# Side-chain changes in a minibinder against MESH1

A leucine on a helix of MESH1 (guanosine-3',5'-bis(diphosphate) 3'-pyrophosphohydrolase) lies at the centre of the target site, touched by both helices of a 64-residue minibinder. Every structure and binding outcome here is a prediction drawn from a modelled interface, not a measurement.

Target sequence: MDSDAALLLEAADFAAFKHRDQRRKDTNSTPYINHPIGVARILSHEGGVTDIKVLQAALLHDTVEDTDTTLEELEAKFGEAVAGIVREVTDDKSLPKQERKRLQVEHAPHCSPQAKLVKLADKLYNLRDLNRCTPVGQLSLV

Starting binder: QEIKEILKFIKIMSEEEEEQAEALYEGTDPEGDEADKKFLRIYTLTSKILKEVEKAFKEYKKQQ

This is the structural model for those sequences.
Amino acid sequence: MDSDAALLLEAADFAAFKHRDQRRKDTNSTPYINHPIGVARILSHEGGVTDIKVLQAALLHDTVEDTDTTLEELEAKFGEAVAGIVREVTDDKSLPKQERKRLQVEHAPHCSPQAKLVKLADKLYNLRDLNRCTPVGQLSLV
Amino acid sequence: QEIKEILKFIKIMSEEEEEQAEALYEGTDPEGDEADKKFLRIYTLTSKILKEVEKAFKEYKKQQ
């Protein structure tokens, strides 16, 4: 019988392992795992989100996009609901950047409410990261 | 020179994030379920920081 805390730790541990060799762009030595943890924290602490599947999806949301993780692996470990949210928030990196941006805008109104939560929290995190650090993680300017 | 390029990058990125956030809002029902209400909570925070970025960029432009 798994508690919510255990379920969160399971997703965080998986994501930390998958991202273990990754760093945020333009940040000084910040491990990449801080990003998905921060996104989940925005959802729980500022959004009032208690749905464990949404919080797990936030922790896992870049694993398919940025690591060798597959959606099939996520489904097997975390179930269809979590893997489905991650699928909705994962870009097709085979496409040019400009096309990916266009498709994000085109598809955003039609995402599930759960995927919209994760996508918006991701954007809030990134906006705060830009505003707080250097532009794009250079120490910079202040 | 480098300061200008960095501020230009922030402005471009914030405009892209704003456009995508507005697209996410477009399909959200303000009187919907708990997920929609939680979305709107976070959207308010997002809008606030976008306004702060715009204000900062306007201040920088005035000093040029």

That leucine, target L120, has both hydrophobic and charged neighbours, including L124, L127, K116 and K123. Each mutant is built on and compared with the incumbent, the best design so far.

## F9A/L24V

In binder helix 1, F9 grazes target L130, while L24 nestles among target A108, K116, K119 and L120 and makes a backbone hydrogen bond to K116. The F9A/L24V form is predicted to grip the target far less tightly. It cannot be placed reliably. Valine may be too short for the leucine's pocket, although F9A could also contribute.

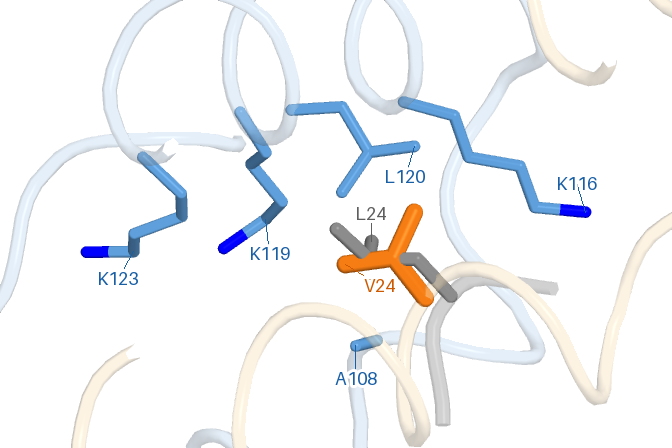
L24V is shown with the old side chain gray, the new one orange, and target A108, K116, K119, L120 and K123 blue. The close-ups each come from a single predicted structure, whose polar contacts are dashed; the text follows the consensus of the predictions, so the two can differ.

## E26I

E26, in the binder's loop, rests against target P109. Carrying E26I, the binder is predicted to bind better, and it becomes the incumbent. I26 keeps the proline contact and adds a backbone hydrogen bond to target K116. A nonpolar side chain probably suits the proline ring better than a carboxylate does.

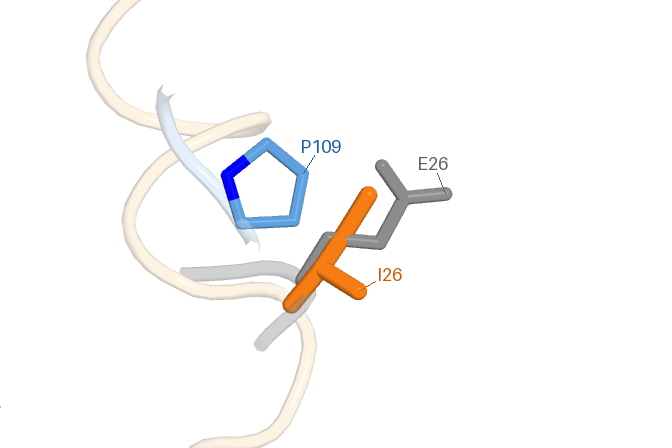
E26I is shown beside target P109.

## L7F/E16M

In binder helix 1, L7 touches target L139, and E16 forms a salt bridge with target K101. Predicted binding for L7F/E16M moves sharply downward. No dependable bound structure emerges. Methionine cannot keep the charge pair and phenylalanine may crowd its surroundings, but the two effects are not separated.

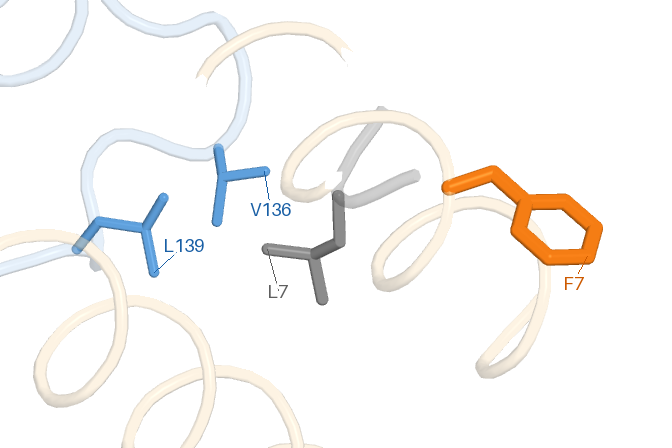
L7F is laid onto the earlier pose, near target V136 and L139.

## E17H/A35Y

Binder E17, in helix 1, contacts target L127 and forms a salt bridge with K123; binder A35, in helix 2, only brushes target P113 and L117. The E17H/A35Y form is expected to hold the target more tightly, and both changes carry forward.

H17 keeps both neighbours without the salt bridge. Y35 lies against target P113, Q114 and L117 and hydrogen-bonds to D51, while binder Q20 loses its packing against target Q104. Tyrosine plausibly fills space that alanine leaves empty, though neither change is tested alone.

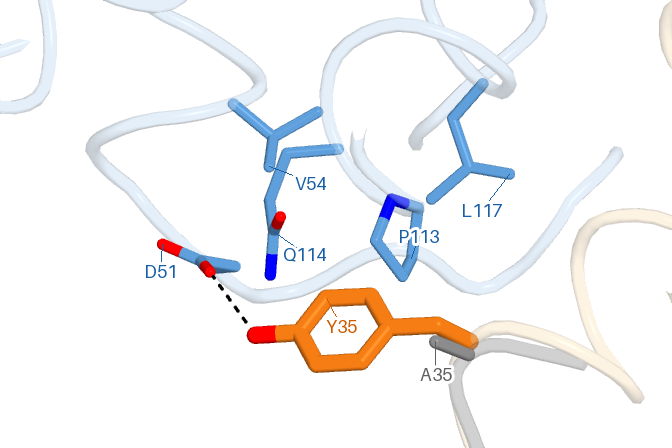
A35Y is shown with target D51, V54, P113, Q114 and L117.

## E16K/H17R/Q20Y/R41L

In binder helix 1, E16 pairs with target K101, H17 touches target K123 and L127, and Q20 hydrogen-bonds to target Q104 and K123. In helix 2, R41 meets target G47. With E16K/H17R/Q20Y/R41L, the binder is predicted to bind far worse than the incumbent. Its position is uncertain. New positive charges facing target lysines and disrupted glutamine hydrogen bonds are both plausible causes.

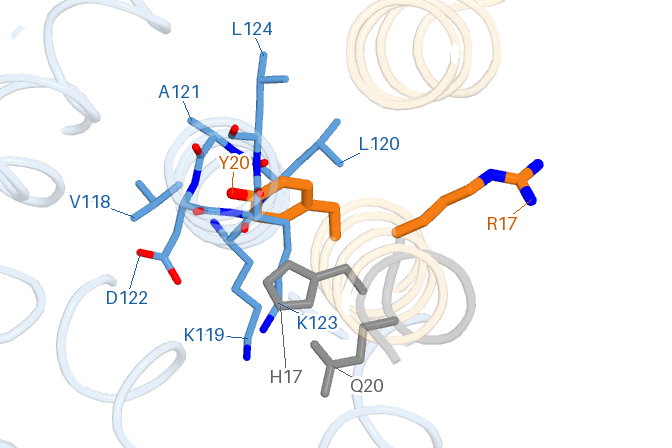
H17R and Q20Y are laid onto the earlier pose, along target residues V118 to L124.

## L24V/E52T

Binder L24 occupies the pocket between target A108, K116, K119 and L120, whereas E52, in helix 2, has no lasting target contact. For L24V/E52T, the direction of computed binding is steeply downward. The contacts are unresolved. Both mutants containing V24 fare badly, suggesting that the pocket needs leucine's reach, but each has a second change.

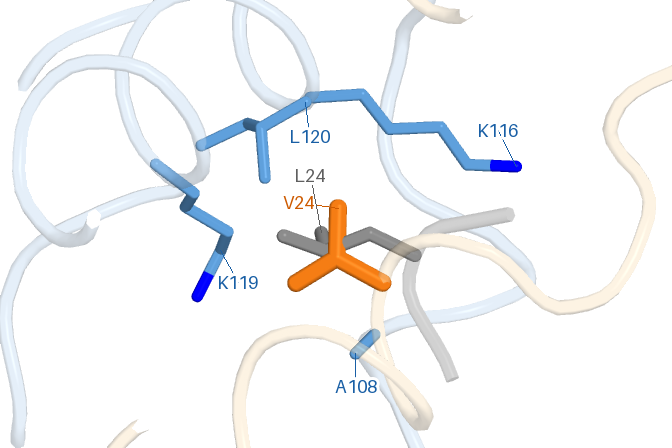
L24V is shown among target A108, K116, K119 and L120.

## E52M

Here binder E52, which has no stable partner on the target, changes alone. The E52M form is predicted to grip far less tightly. M52 finds no steady partner either, the binder shifts, and its T46 loses contact with target L120. Direct contacts at position 52 do not explain the loss.

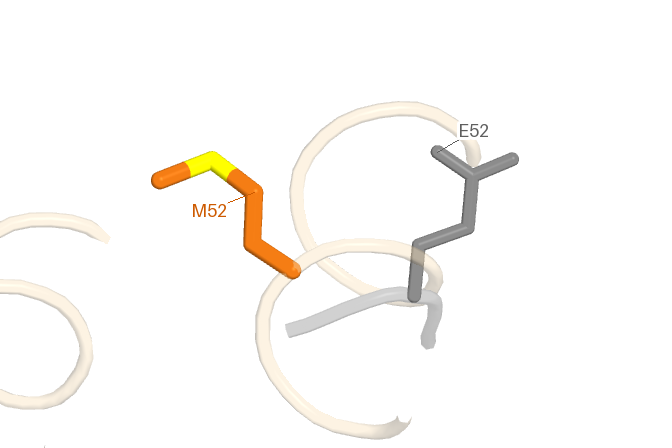
E52M is shown with the old binder laid onto the new pose and no target residue close enough to draw.

## E52L

Leucine replaces the same non-contacting glutamate. Carrying E52L, the binder is expected to bind far worse than the incumbent. It settles into no reliable arrangement. The glutamate may act indirectly, perhaps by keeping this side of the helix polar.

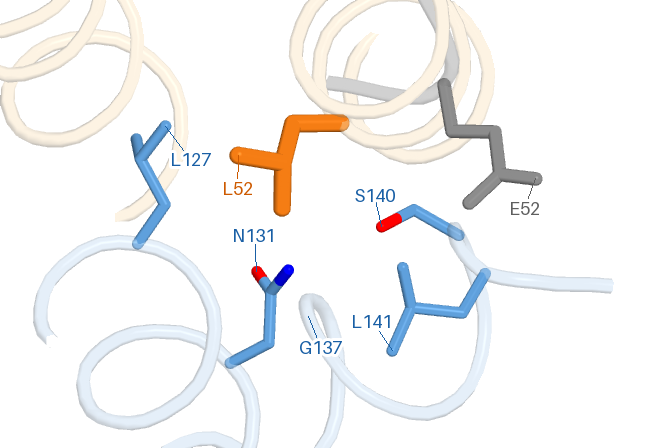
E52L is laid onto the earlier pose, with target L127, N131, G137, S140 and L141.

## Q20R

Binder Q20 lies against target K123 and hydrogen-bonds to both it and Q104. Q20R sends predicted binding sharply downward. The new contacts cannot be assigned. Glutamine's amide can accept a hydrogen bond from lysine, whereas the longer, positive arginine side chain cannot and probably repels it.

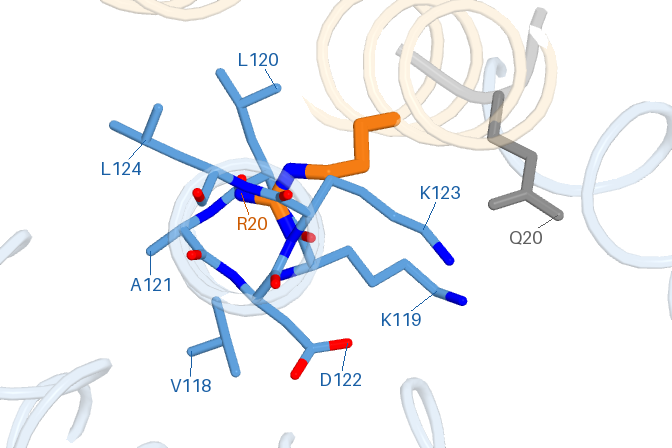
Q20R is laid onto the earlier pose, near target K119, L120, K123 and L124.

## L7Y/E52P

In the incumbent, neither L7 in helix 1 nor E52 in helix 2 touches the target consistently. The L7Y/E52P form is modelled as gripping less tightly. Neither new residue gains a steady contact, and binder T46 again parts from target L120. Proline may disturb helix 2, but position 52 also fares poorly with helix-friendly residues, so losing glutamate may itself matter.

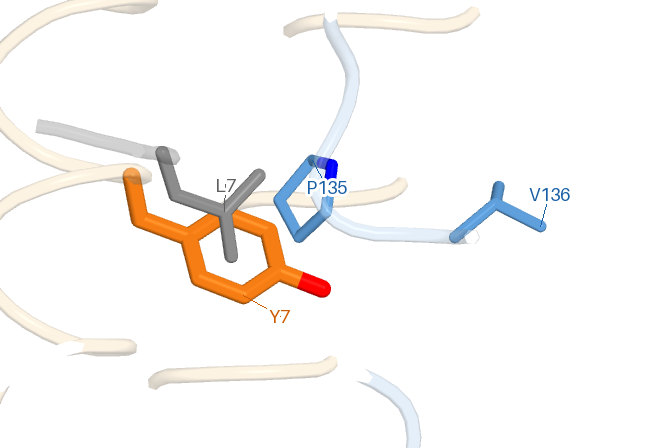
L7Y is shown with target P135 and V136.

## F39N

F39, in binder helix 2, presses against target K116 and L120. Carrying F39N, the binder is predicted to bind far worse than the incumbent. No trustworthy complex results. A small, polar asparagine probably cannot replace the ring's cover over the central leucine and the lysine's hydrocarbon stem.

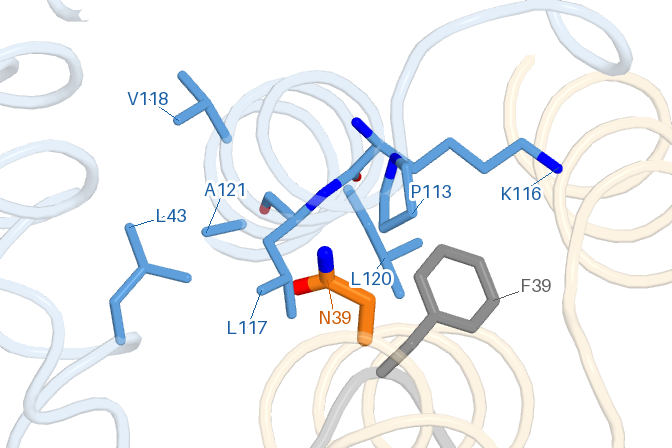
F39N is laid onto the earlier pose, near target L43, P113, K116, L117 and L120.

## T28V/K38P/L45I/V53I

The binder's loop residue T28 skims target K116. In helix 2, K38 lies over target G47, G48 and V49, L45 meets target E46 and L124, and V53 just reaches target N131. With T28V/K38P/L45I/V53I, predicted binding moves upward, and this mutant becomes the incumbent.

V28 and I45 keep their predecessors' contacts, P38 retains target G47 and V49, and I53 now rests on target L127. Binder E34 comes close to the like-charged target D51. Added hydrophobic contact may help, as may a proline near the helix start, where it is usually tolerated, but no single change can take the credit.

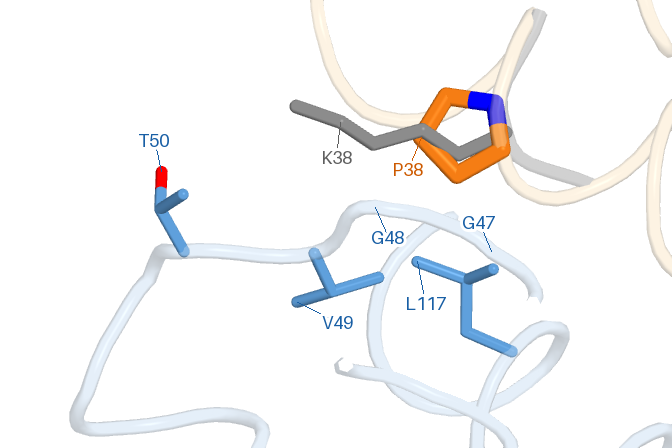
K38P is shown with target G47, G48, V49, T50 and L117.

## I6V/G27A/I42E/I45L

Binder I6, in helix 1, touches target V136, and loop residue G27 grazes target K116. In helix 2, binder I42 sits against target I42, L43, G47 and L120, and I45 against target E46 and L124. The I6V/G27A/I42E/I45L form is predicted to hold on far less tightly. Its placement is unresolved. Burying glutamate in a hydrophobic patch is a likely cost, although the other changes may add to it.

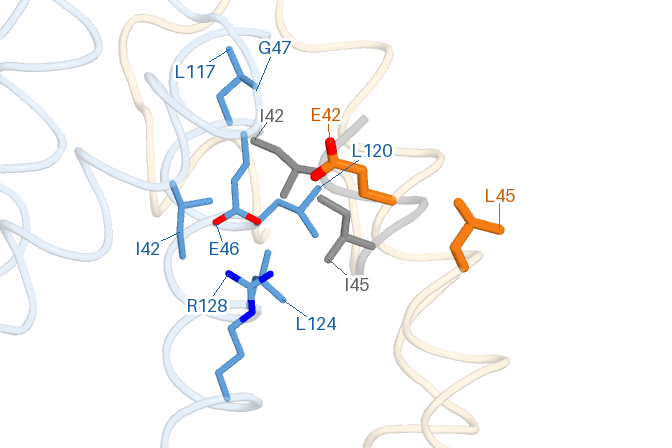
I42E and I45L are laid onto the earlier pose, near target I42, E46, G47, L120 and L124.

## E34H/Y35L/I42L/I49W

The binder's loop residue E34 sits near target D51, the hydrogen-bond partner of binder Y35. Further along helix 2, I42 covers the patch around target L120, and I49 touches target L127 and R128. Carrying E34H/Y35L/I42L/I49W, the binder is expected to bind worse than the incumbent.

H34 has no steady contact, and L35 keeps target P113, Q114 and L117 but loses D51. L42 trades target L43 for E46, while W49 keeps the same partners. Binder R41 gains packing against target G47 as P38 loses it, and binder I45 leaves target E46. The lost hydrogen bond and rearranged packing may outweigh any relief of charge repulsion.

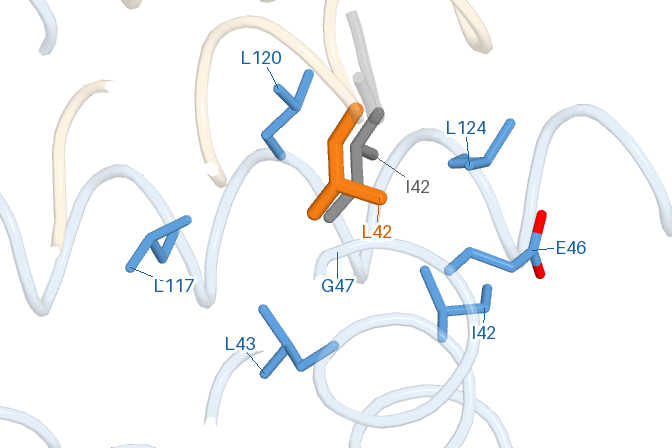
Binder I42L is shown with target I42, L43, E46, G47 and L120.

## I49Q

Binder I49 leans on target L127 and R128. For I49Q, computed binding turns steeply downward. The mutant has no well-defined bound position. Polar glutamine is presumably a poor partner for the leucine and the nonpolar stem of the arginine.

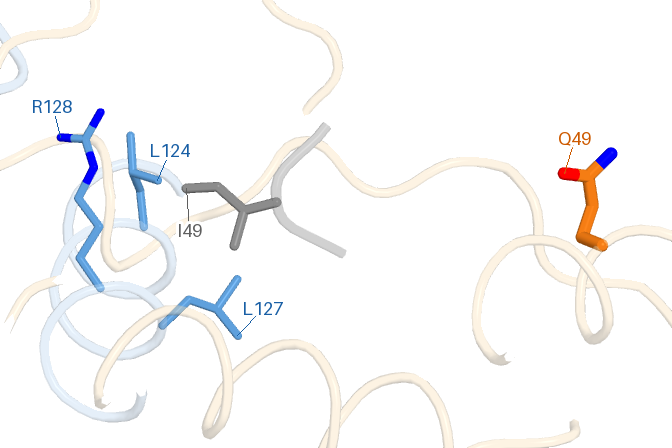
I49Q is laid onto the earlier pose, beside target L124, L127 and R128.

## I26V

In the binder's loop, I26 touches target P109 and makes a backbone hydrogen bond to K116. The I26V form is predicted to grip about as tightly, so the incumbent stays. V26 preserves both interactions, and binder R41 gains packing against target G47. Isoleucine's extra carbon appears dispensable here.

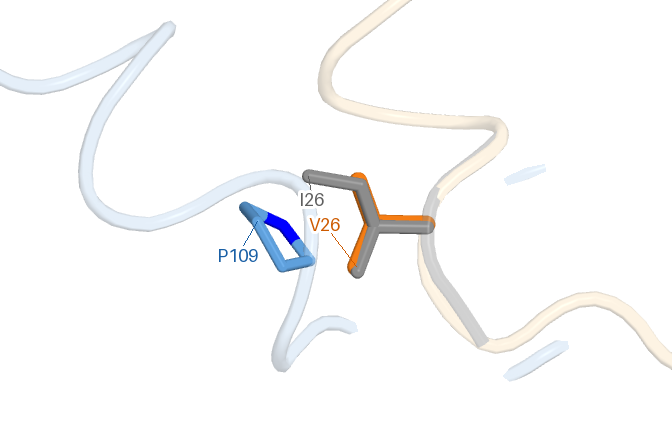
I26V is shown beside target P109.

## The design with E17H/E26I/T28V/A35Y/K38P/L45I/V53I

The best design overall carries these seven changes. It is predicted to bind far better than the starting binder, and its interface is modelled with confidence.

Final binder: QEIKEILKFIKIMSEEHEEQAEALYIGVDPEGDEYDKPFLRIYTITSKILKEIEKAFKEYKKQQ

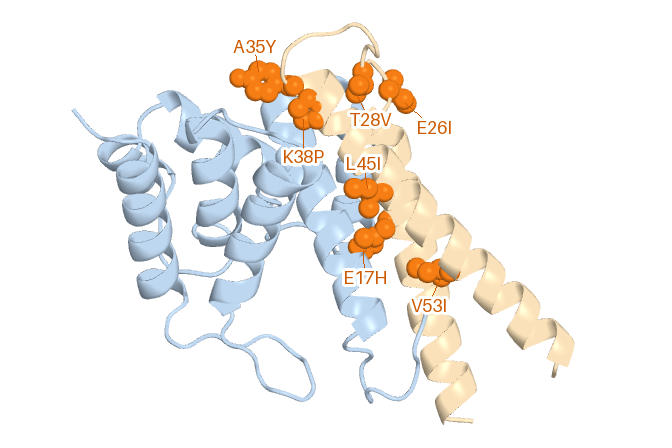
The final complex shows the target in pale blue and the binder in pale orange, with side chains that differ from the start as orange spheres.

## What MESH1 wants from a binder

The predictions favor a hydrophobic face over target L120 and L127. Binder L24, F39, I42 and Y43 surround the first, while I49, L50 and I53 cover the second. Single changes support nonpolar side chains at binder positions 39 and 49; the evidence for leucine at 24 and isoleucine at 42 comes from combined changes.

Around this core, the predictions favor a branched nonpolar residue at binder position 26 against target P109, and glutamine at 20 between target Q104 and K123. Less directly, they support tyrosine at 35 reaching target D51 and glutamate at 16 pairing with target K101.

They disfavor polar or shortened side chains in the core, positive charges facing the target's lysines, and replacing binder E52, which appears to matter despite having no steady contact with the target.